The surface this nanobody covers is a patch of strands and loops, edged by helices, on a MoaD/ThiS family protein from Nitrososphaerota. Leucines and valines make much of it hydrophobic, with charged side chains scattered among them and along the rim.

Target sequence: MRSMHLSEGSDVKQKILVRILGPLKELSEVSALELETSGDESVLDALRKLPEKLRERILEADEVSPDILLLVDGVEVSCLGSPKKIPVREVKEISLVPVVHGG

Starting nanobody sequence: QVQLVESGGGLVQAGGSLRLSCAASGFTESILATHWYRQAPGKEREWVAAIAWYGSLTHYADSVKGRFTISRDNAKNTVYLQMNSLKPEDTAVYYCNVLVLFEYEGAYDYWGQGTQVTVSS

Backbone model:
């Protein structure tokens, strides 16, 4: 058994660090937040827990806004898959930053 | 002006090794992450590996896990991709993508010109 009993502990509370970068910091009083999550919550579920001003800037129609770069453990999320399918138990930190299209 | 210089590609026999470099210059802002991508002829560009600049977290695509290692040299603003046990399937142009944080504007991504890796059987 791959210590599977550990991964099945959906009642085990976990903390995930959310870093608020660049001009997004003007929407929050802090540059980082810790969110309590459960083992079967997704990255998208965690983003729904952000304070209202941040959440409204970050999420658009239940998806991450196209002008927001979402990094999961430093990796652009599109490299890993959909935010709604990535469990937070596999994530140490999320970073959020507006992406600037200069050309 | 931000500049990226990729190097280290070449022709190597299957089972061999190469080390790619991605050197970034022309800015004082923080690097958030560096990603390596590759594109083989007739295929879409695919992600290979990433390193978060802060915290030094690394991730790899399944096809390269255990064979490739990404690392960095902060003093030189350079990221390396050590490629071991190379296979003909690794033949591609490898691109680095560097994400730079401009504190008041946001993140910009910069692409290198690409470096060719050819693995002969």
């Amino acid at each position: 058994m791959r210590s599977m009993h550990l991964s099945e502990g959906s009642d085990v509370k976990q903390k995930i660090l959310v870093r608020i970068l660049g001009p997004l910091k003007e929407l929050s009083e802090v540059s980082a937040l810790e969110l309590e999550t459960s083992g079967d919550e997704s990255v998208l579920d965690a983003l729904r827990k952000l304070p209202e001003k941040l959440r409204e800037r970050i999420l658009e129609a239940d998806e991450v806004s196209p002008d927001i770069l979402l990094l999961v453990d430093g990796v652009e999320v599109s490299c890993l898959g959909s935010p709604k399918k990535i469990p937070v138990r596999e994530v140490k930190e999320i970073s959020l930053v507006p992406v600037v299209h200069g050309g | 002006q931000v500049q990226l210089v990729e190097s280290g590609g070449g022709l190597v026999q299957a089972g061999g090794s190469l080390r790619l470099s991605c050197a970034a210059s022309g800015f004082t802002e923080s690097i958030l992450a560096t990603h390596w991508y590759r594109q083989a002829p007739g295929k879409e560009r695919e992600w290979v590996a990433a390193i978060a600049w802060y915290g030094s977290l690394t991730h790899y695509a399944d096809s390269v896990k255990g064979r490739f290692t990404i690392s960095r040299d902060n003093a030189k603003n350079t990221v390396y991709l050590q490629m071991n046990s190379l296979k003909p399937e690794d033949t591609a142009v490898y691109y680095c993508n560097v994400l730079v944080l401009f504190e008041y504007e946001g993140a910009y991504d910069y692409w290198g010109q690409g470096t060719q890796v050819t693995v002969s059987s």

Residues are numbered sequentially along each chain, with no antibody numbering scheme. All structures here are predictions, and every outcome is computed from them rather than measured.

At the start, the nanobody's CDR2 lies over the target's Asp73 and Val75, while framework residues Tyr37 and Trp47 meet the target's Cys79. CDR1 reaches target residues Leu71, Val75 and Glu76. CDR3 forms backbone hydrogen bonds with the target's Pro98 and Val100 and a salt bridge with its Lys25. Each variant makes one substitution in the nanobody and is compared with the baseline, the best design up to that point.

The first variant has leucine in place of Gly55, in CDR2, and it ranks higher. Neither residue touches the target consistently, but new contacts appear elsewhere: the nanobody's Tyr54, Leu57 and Leu99 meet the target's Leu17, Lys92 and Leu71, respectively. The benefit may be indirect, perhaps from a change in how the loop sits. Leu55 joins the baseline.

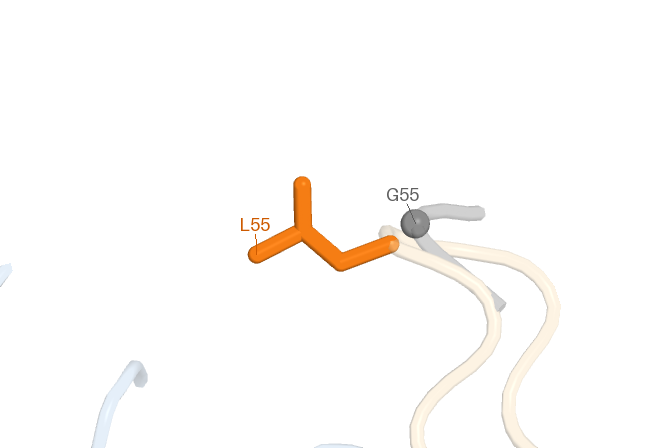
Leucine in place of Gly55, with the old side chain gray and the new one orange; target residues, blue in these close-ups, are too distant to appear here. These views use one predicted model apiece and draw its polar contacts as dashes; a bond that most other predictions lack is treated as absent in the text.

Phenylalanine in place of His59, also in CDR2, ranks higher and is carried forward. Histidine lay against the target's Asp73 and Val75; phenylalanine keeps both and adds Leu80, plausibly because a nonpolar ring suits the valine and leucine. The contacts just gained with the target's Leu17 and Lys92 disappear. However, the nanobody's Leu55 now rests on target residues Asp73 and Glu93, and its His35 settles against Glu76.

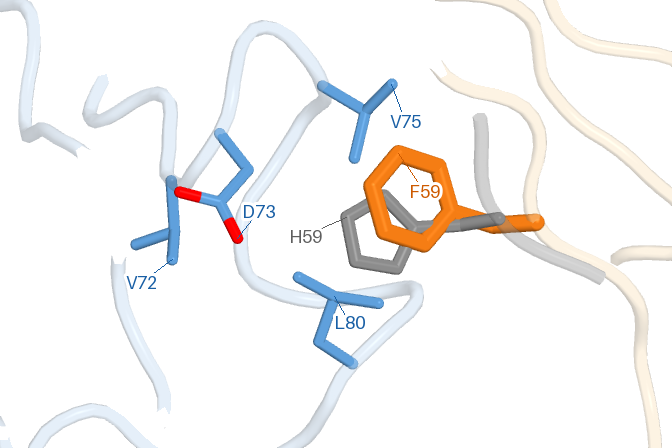
Phenylalanine in place of His59, beside target residues Val72, Asp73, Val75 and Leu80.

With valine in place of Ala52, in CDR2, the design ranks far lower. Alanine's methyl group sits against the target's Gly74, whereas the valine variant cannot be placed reliably on the target. Glycine has no side chain, so this is a close approach to the backbone, probably with little room for branching.

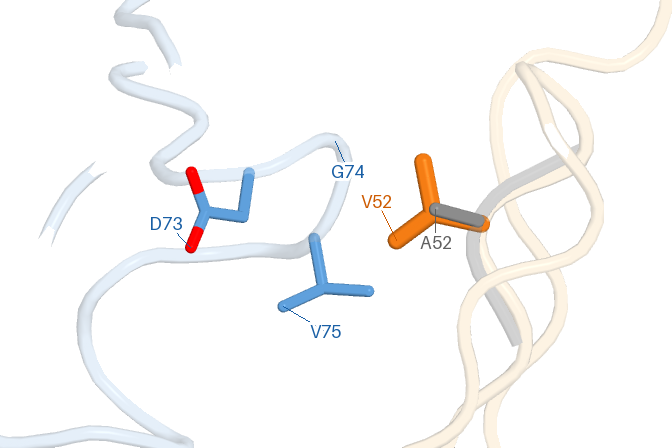
Valine in place of Ala52, overlaid on the baseline pose near the target's Asp73, Gly74 and Val75.

Proline in place of His35, in CDR1, also ranks far lower. Histidine lies against the target's Glu76 and hydrogen-bonds to its backbone; proline cannot donate such a bond and makes no lasting contact. Nanobody residues 50, 55 and 59 each lose a contact too, while Leu32 gains one with the target's Leu21, suggesting a wider disturbance.

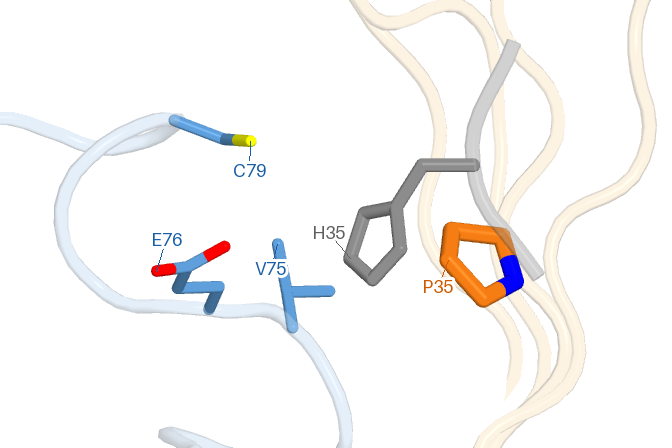
Proline in place of His35, near the target's Val75, Glu76 and Cys79.

The ranking drops sharply with glutamine in place of Ala52. Glutamine still touches the target's Gly74, but the nanobody's Leu55 leaves Asp73 and Glu93, and His35 loses its hydrogen bond. The longer side chain seems to fit only at its neighbors' expense, which a new contact between the nanobody's Tyr108 and the target's Gly102 does not offset.

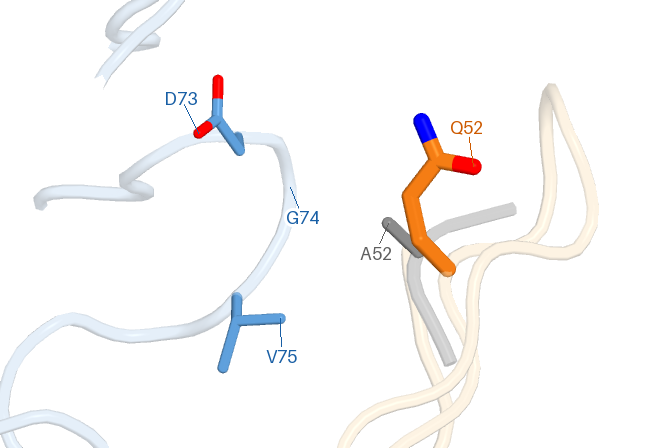
Glutamine in place of Ala52, with the target's Asp73, Gly74 and Val75.

A variant with asparagine in place of Leu55 ranks well below the baseline. Asparagine hydrogen-bonds to the backbone of the target's Asp73, but gives up leucine's packing against Asp73 and Glu93. The nanobody's His35 also loses both its bond and its packing with the target's Glu76. The new hydrogen bond appears to be a poor trade.

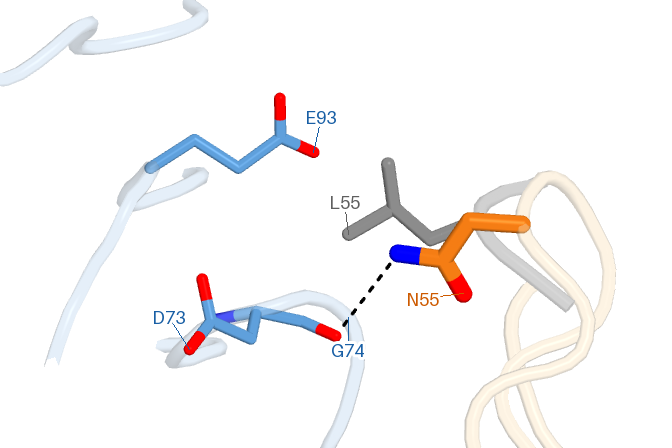
Asparagine in place of Leu55, near the target's Asp73, Gly74 and Glu93.

Leucine in place of Phe59 ranks much lower. It keeps the target's Val75 and Leu80 but no longer reaches Asp73, and the nanobody's His35 stops resting against Glu76. Hydrophobicity alone is apparently not enough here, and the breadth of the aromatic ring may matter.

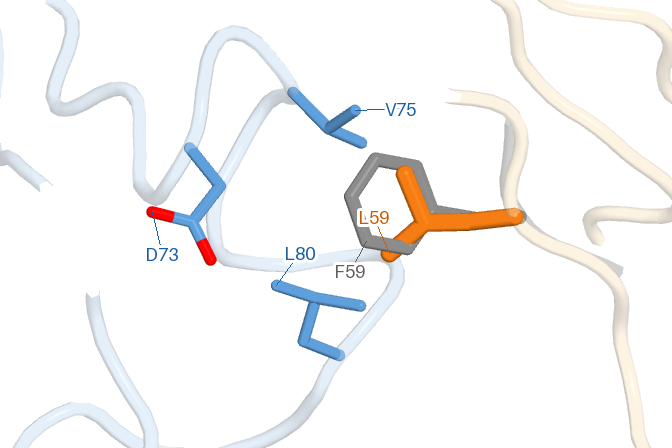
Leucine in place of Phe59, facing the target's Asp73, Val75 and Leu80.

With glycine in place of Tyr108, in CDR3, the ranking is about level, and tyrosine stays. The ring lay against the target's Val100, which glycine only grazes, so it seems to contribute little. The nanobody also loses Leu32's contact with the target's Leu71 and the His35 hydrogen bond, a caution against blaming other declines on that bond alone.

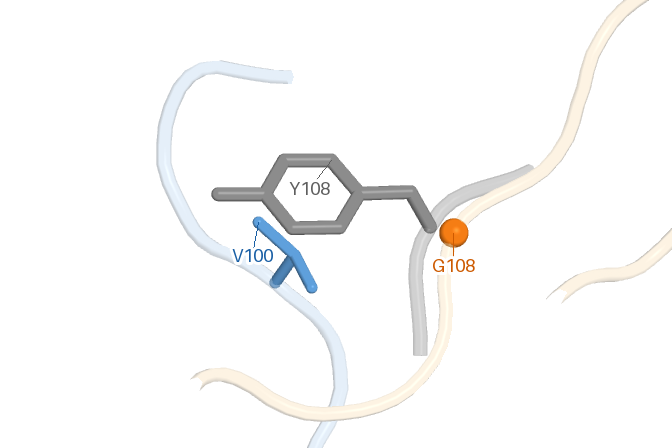
Glycine in place of Tyr108, next to the target's Val100.

Arginine in place of Leu55 sends the design far down the ranking. It forms a salt bridge with the target's Glu93, as its charge would suggest, but leucine's packing is gone, and the nanobody's His35 again loses both interactions with Glu76. As with asparagine, an attractive polar contact does not seem to replace leucine's fit.

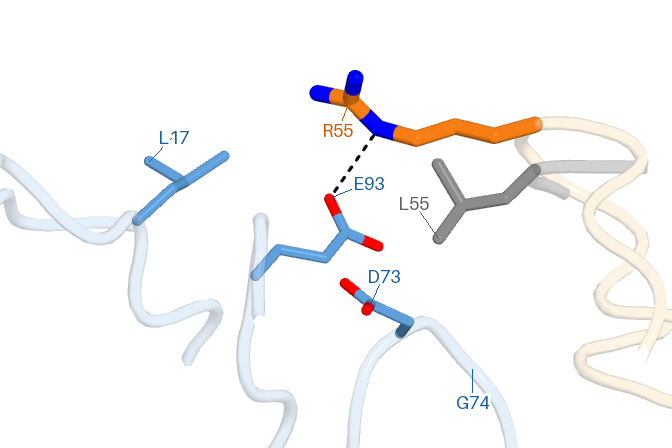
Arginine in place of Leu55, among the target's Leu17, Asp73, Gly74 and Glu93.

Phenylalanine in place of Leu57, in CDR2, ranks far lower. The ring keeps leucine's contact with the target's Asp73 and adds Lys92, while the nanobody's His35 loses its hydrogen bond. Extra bulk may shift the binder, but these contacts do not account for so large a drop.

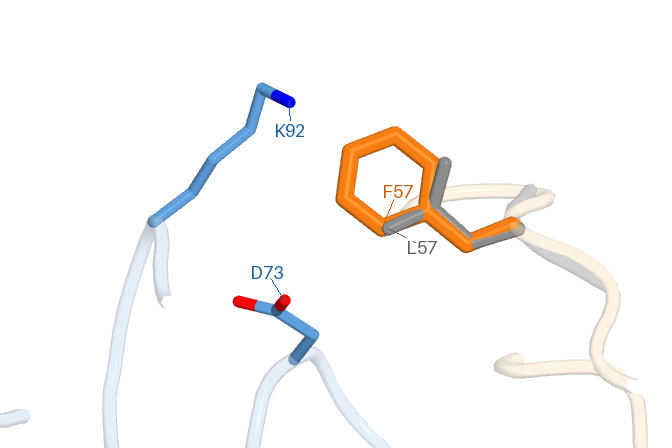
Phenylalanine in place of Leu57, beside the target's Asp73 and Lys92.

With arginine in place of His35, the variant falls far below the baseline. A positive charge might seem a natural partner for the target's Glu76, yet the prediction yields no dependable binding arrangement. Histidine's bond is to that residue's backbone, and together with the proline result, this suggests a site that needs its particular size and geometry.

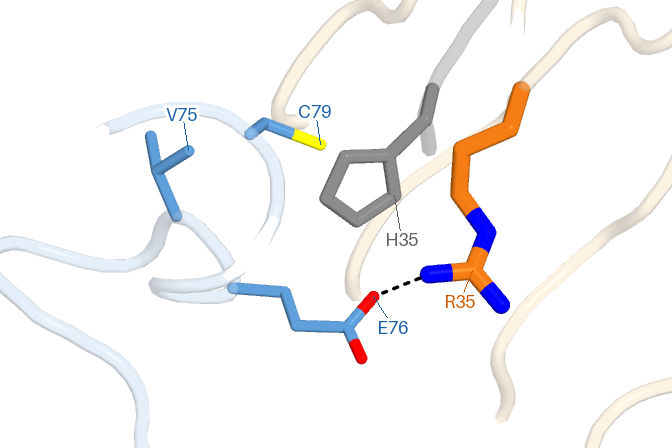
Arginine in place of His35, with the target's Val75, Glu76 and Cys79.

Isoleucine in place of Leu55 ranks lower, though less severely than asparagine or arginine. It preserves the contacts with the target's Asp73 and Glu93, but the nanobody's His35 no longer lies against Glu76. Staying hydrophobic probably limits the damage, while branching closer to the backbone may alter the fit.

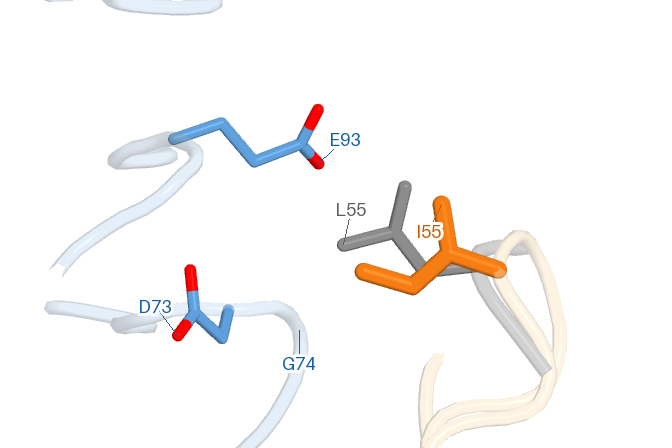
Isoleucine in place of Leu55, near the target's Asp73, Gly74 and Glu93.

Glycine in place of Leu32, in CDR1, ranks much lower. Leucine meets the target's Leu71, and without it the nanobody's placement becomes uncertain. Removing the side chain sacrifices hydrophobic contact and may also loosen the loop; this variant cannot separate the two effects.

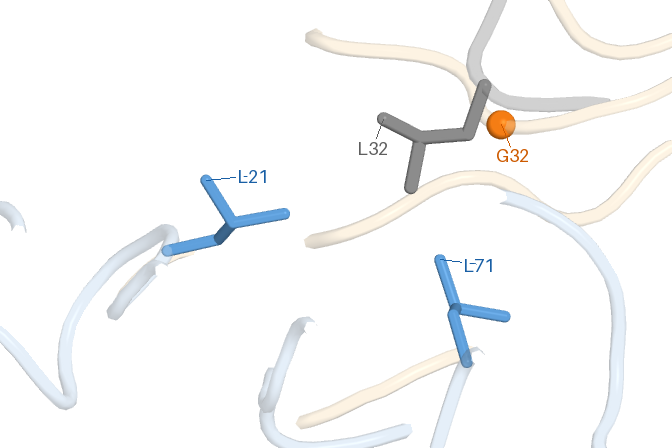
Glycine in place of Leu32, overlaid on the baseline pose near the target's Leu21 and Leu71.

The design ranks far lower with glutamate in place of Ala52. Where alanine fitted against the target's Gly74, glutamate leaves no trustworthy model of the complex. Repulsion from the target's Asp73 and Glu93 could contribute, but uncharged valine and glutamine also fare badly, so size is the simpler explanation.

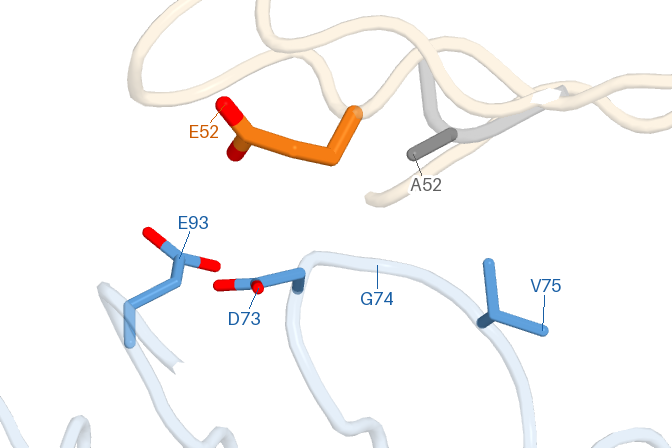
Glutamate in place of Ala52, with the target's Asp73, Gly74, Val75 and Glu93.

Tyrosine in place of Glu103, in CDR3, brings a steep fall in rank. Glutamate forms a salt bridge with the target's Lys25, whereas tyrosine merely brushes Lys25 and Gly22. No other contacts change, which points to the lost charge pair as the likely cause.

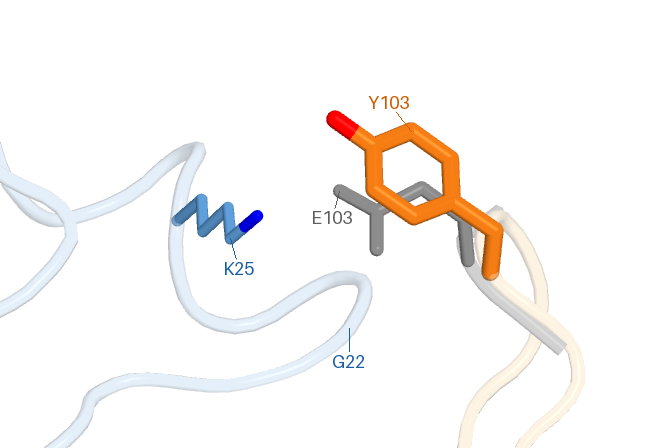
Tyrosine in place of Glu103, near the target's Gly22 and Lys25.

Glutamate in place of Leu55 ranks far lower. It holds no stable contact where leucine touched the target's Asp73 and Glu93, plausibly because like charges repel. The nanobody's His35 also loses its packing against the target's Glu76, as it does with every replacement of Leu55.

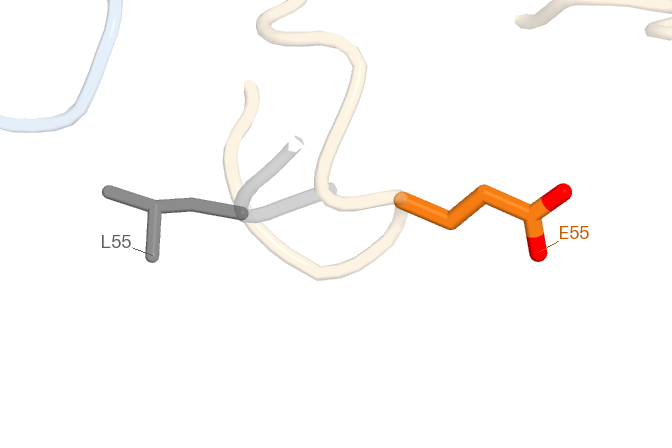
Glutamate in place of Leu55, with the baseline overlaid on the new pose and no target residue near enough to draw.

With arginine in place of Asp109, in CDR3, the variant ranks higher and becomes the baseline. Aspartate had no persistent partner on the target, while arginine forms a salt bridge with Glu76, which the nanobody's Leu99 now touches as well. The longer, positive side chain probably helps by pairing with this acidic residue without costing an existing contact.

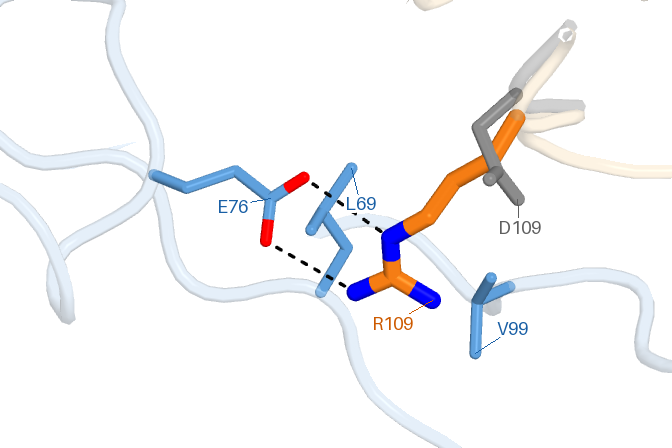
Arginine in place of Asp109, beside the target's Leu69, Glu76 and Val99.

Arginine in place of Tyr108 leaves the ranking essentially unchanged and is not adopted. It lies against the target's Val100 just as tyrosine does. With glycine also tolerated, side-chain identity seems to matter little here.

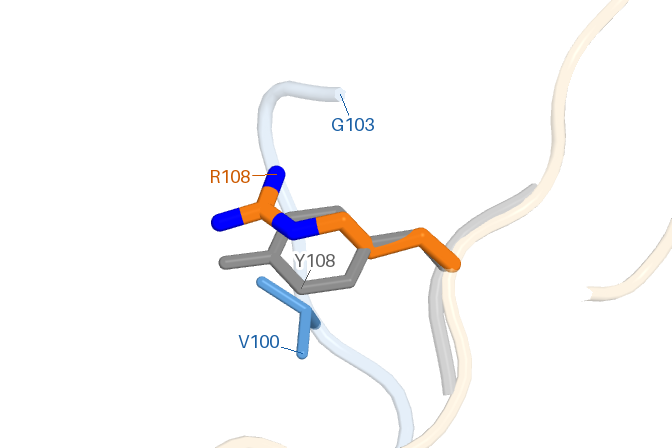
Arginine in place of Tyr108, near the target's Val100 and Gly103.

Tryptophan in place of Tyr104, in CDR3, ranks about the same, so tyrosine is retained. Tyrosine only skims the target's Pro23, and tryptophan adds an equally faint touch on Glu26. The position seems too peripheral for a larger ring to help.

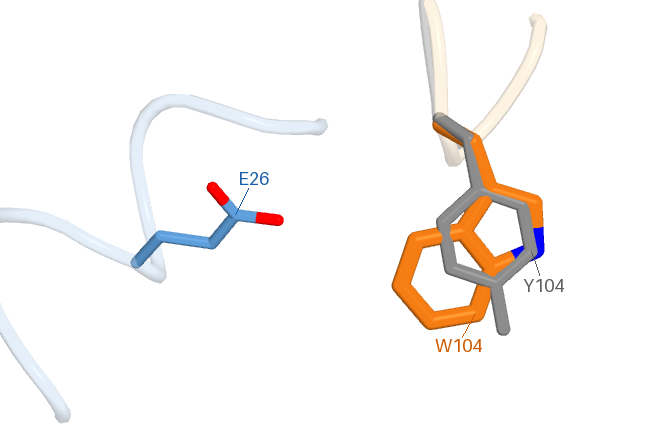
Tryptophan in place of Tyr104, next to the target's Glu26.

The best design overall carries Leu55, Phe59 and Arg109. It ranks far higher than the starting nanobody, and its interface is predicted with confidence.

Final nanobody sequence: QVQLVESGGGLVQAGGSLRLSCAASGFTESILATHWYRQAPGKEREWVAAIAWYLSLTFYADSVKGRFTISRDNAKNTVYLQMNSLKPEDTAVYYCNVLVLFEYEGAYRYWGQGTQVTVSS

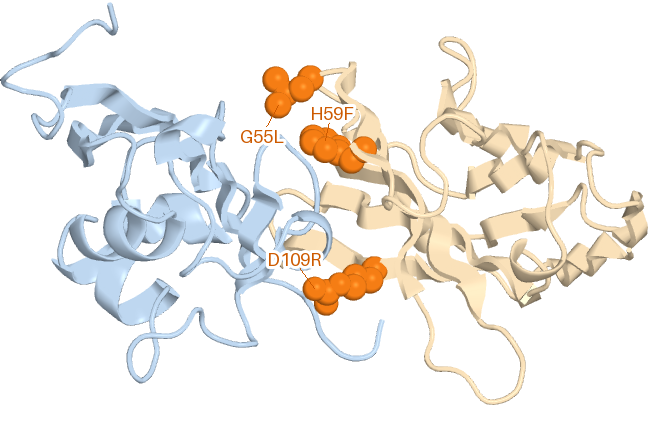
The final complex, with the target pale blue, the nanobody pale orange and the substituted side chains as orange spheres.

For this target, the predictions favor a close fit along the stretch from Asp73 to Glu76. On the nanobody, that means a small alanine at 52 against the target's Gly74, histidine at 35 bonding to the Glu76 backbone, and phenylalanine at 59 over Val75 and Leu80. Leucine is the preferred residue among those tried at 32, facing the target's Leu71, at 57, facing Asp73, and at 55, even though that position touches acidic Asp73 and Glu93.

Charge is favored at two CDR3 positions: glutamate at 103 for the target's Lys25 and arginine at 109 for its Glu76. The nanobody's Ala107 keeps its backbone hydrogen bonds to the target's Pro98 and Val100, and its Trp47 stays against Cys79, though neither position is tested. Position 108 appears permissive, and 104 accepts either tyrosine or tryptophan.

The predictions argue against enlarging 52 or 57, putting polar or charged residues at 55, using proline or arginine at 35, shrinking 32 or 59, and removing the charge at 103. New contacts appear to help when they leave the surrounding fit intact.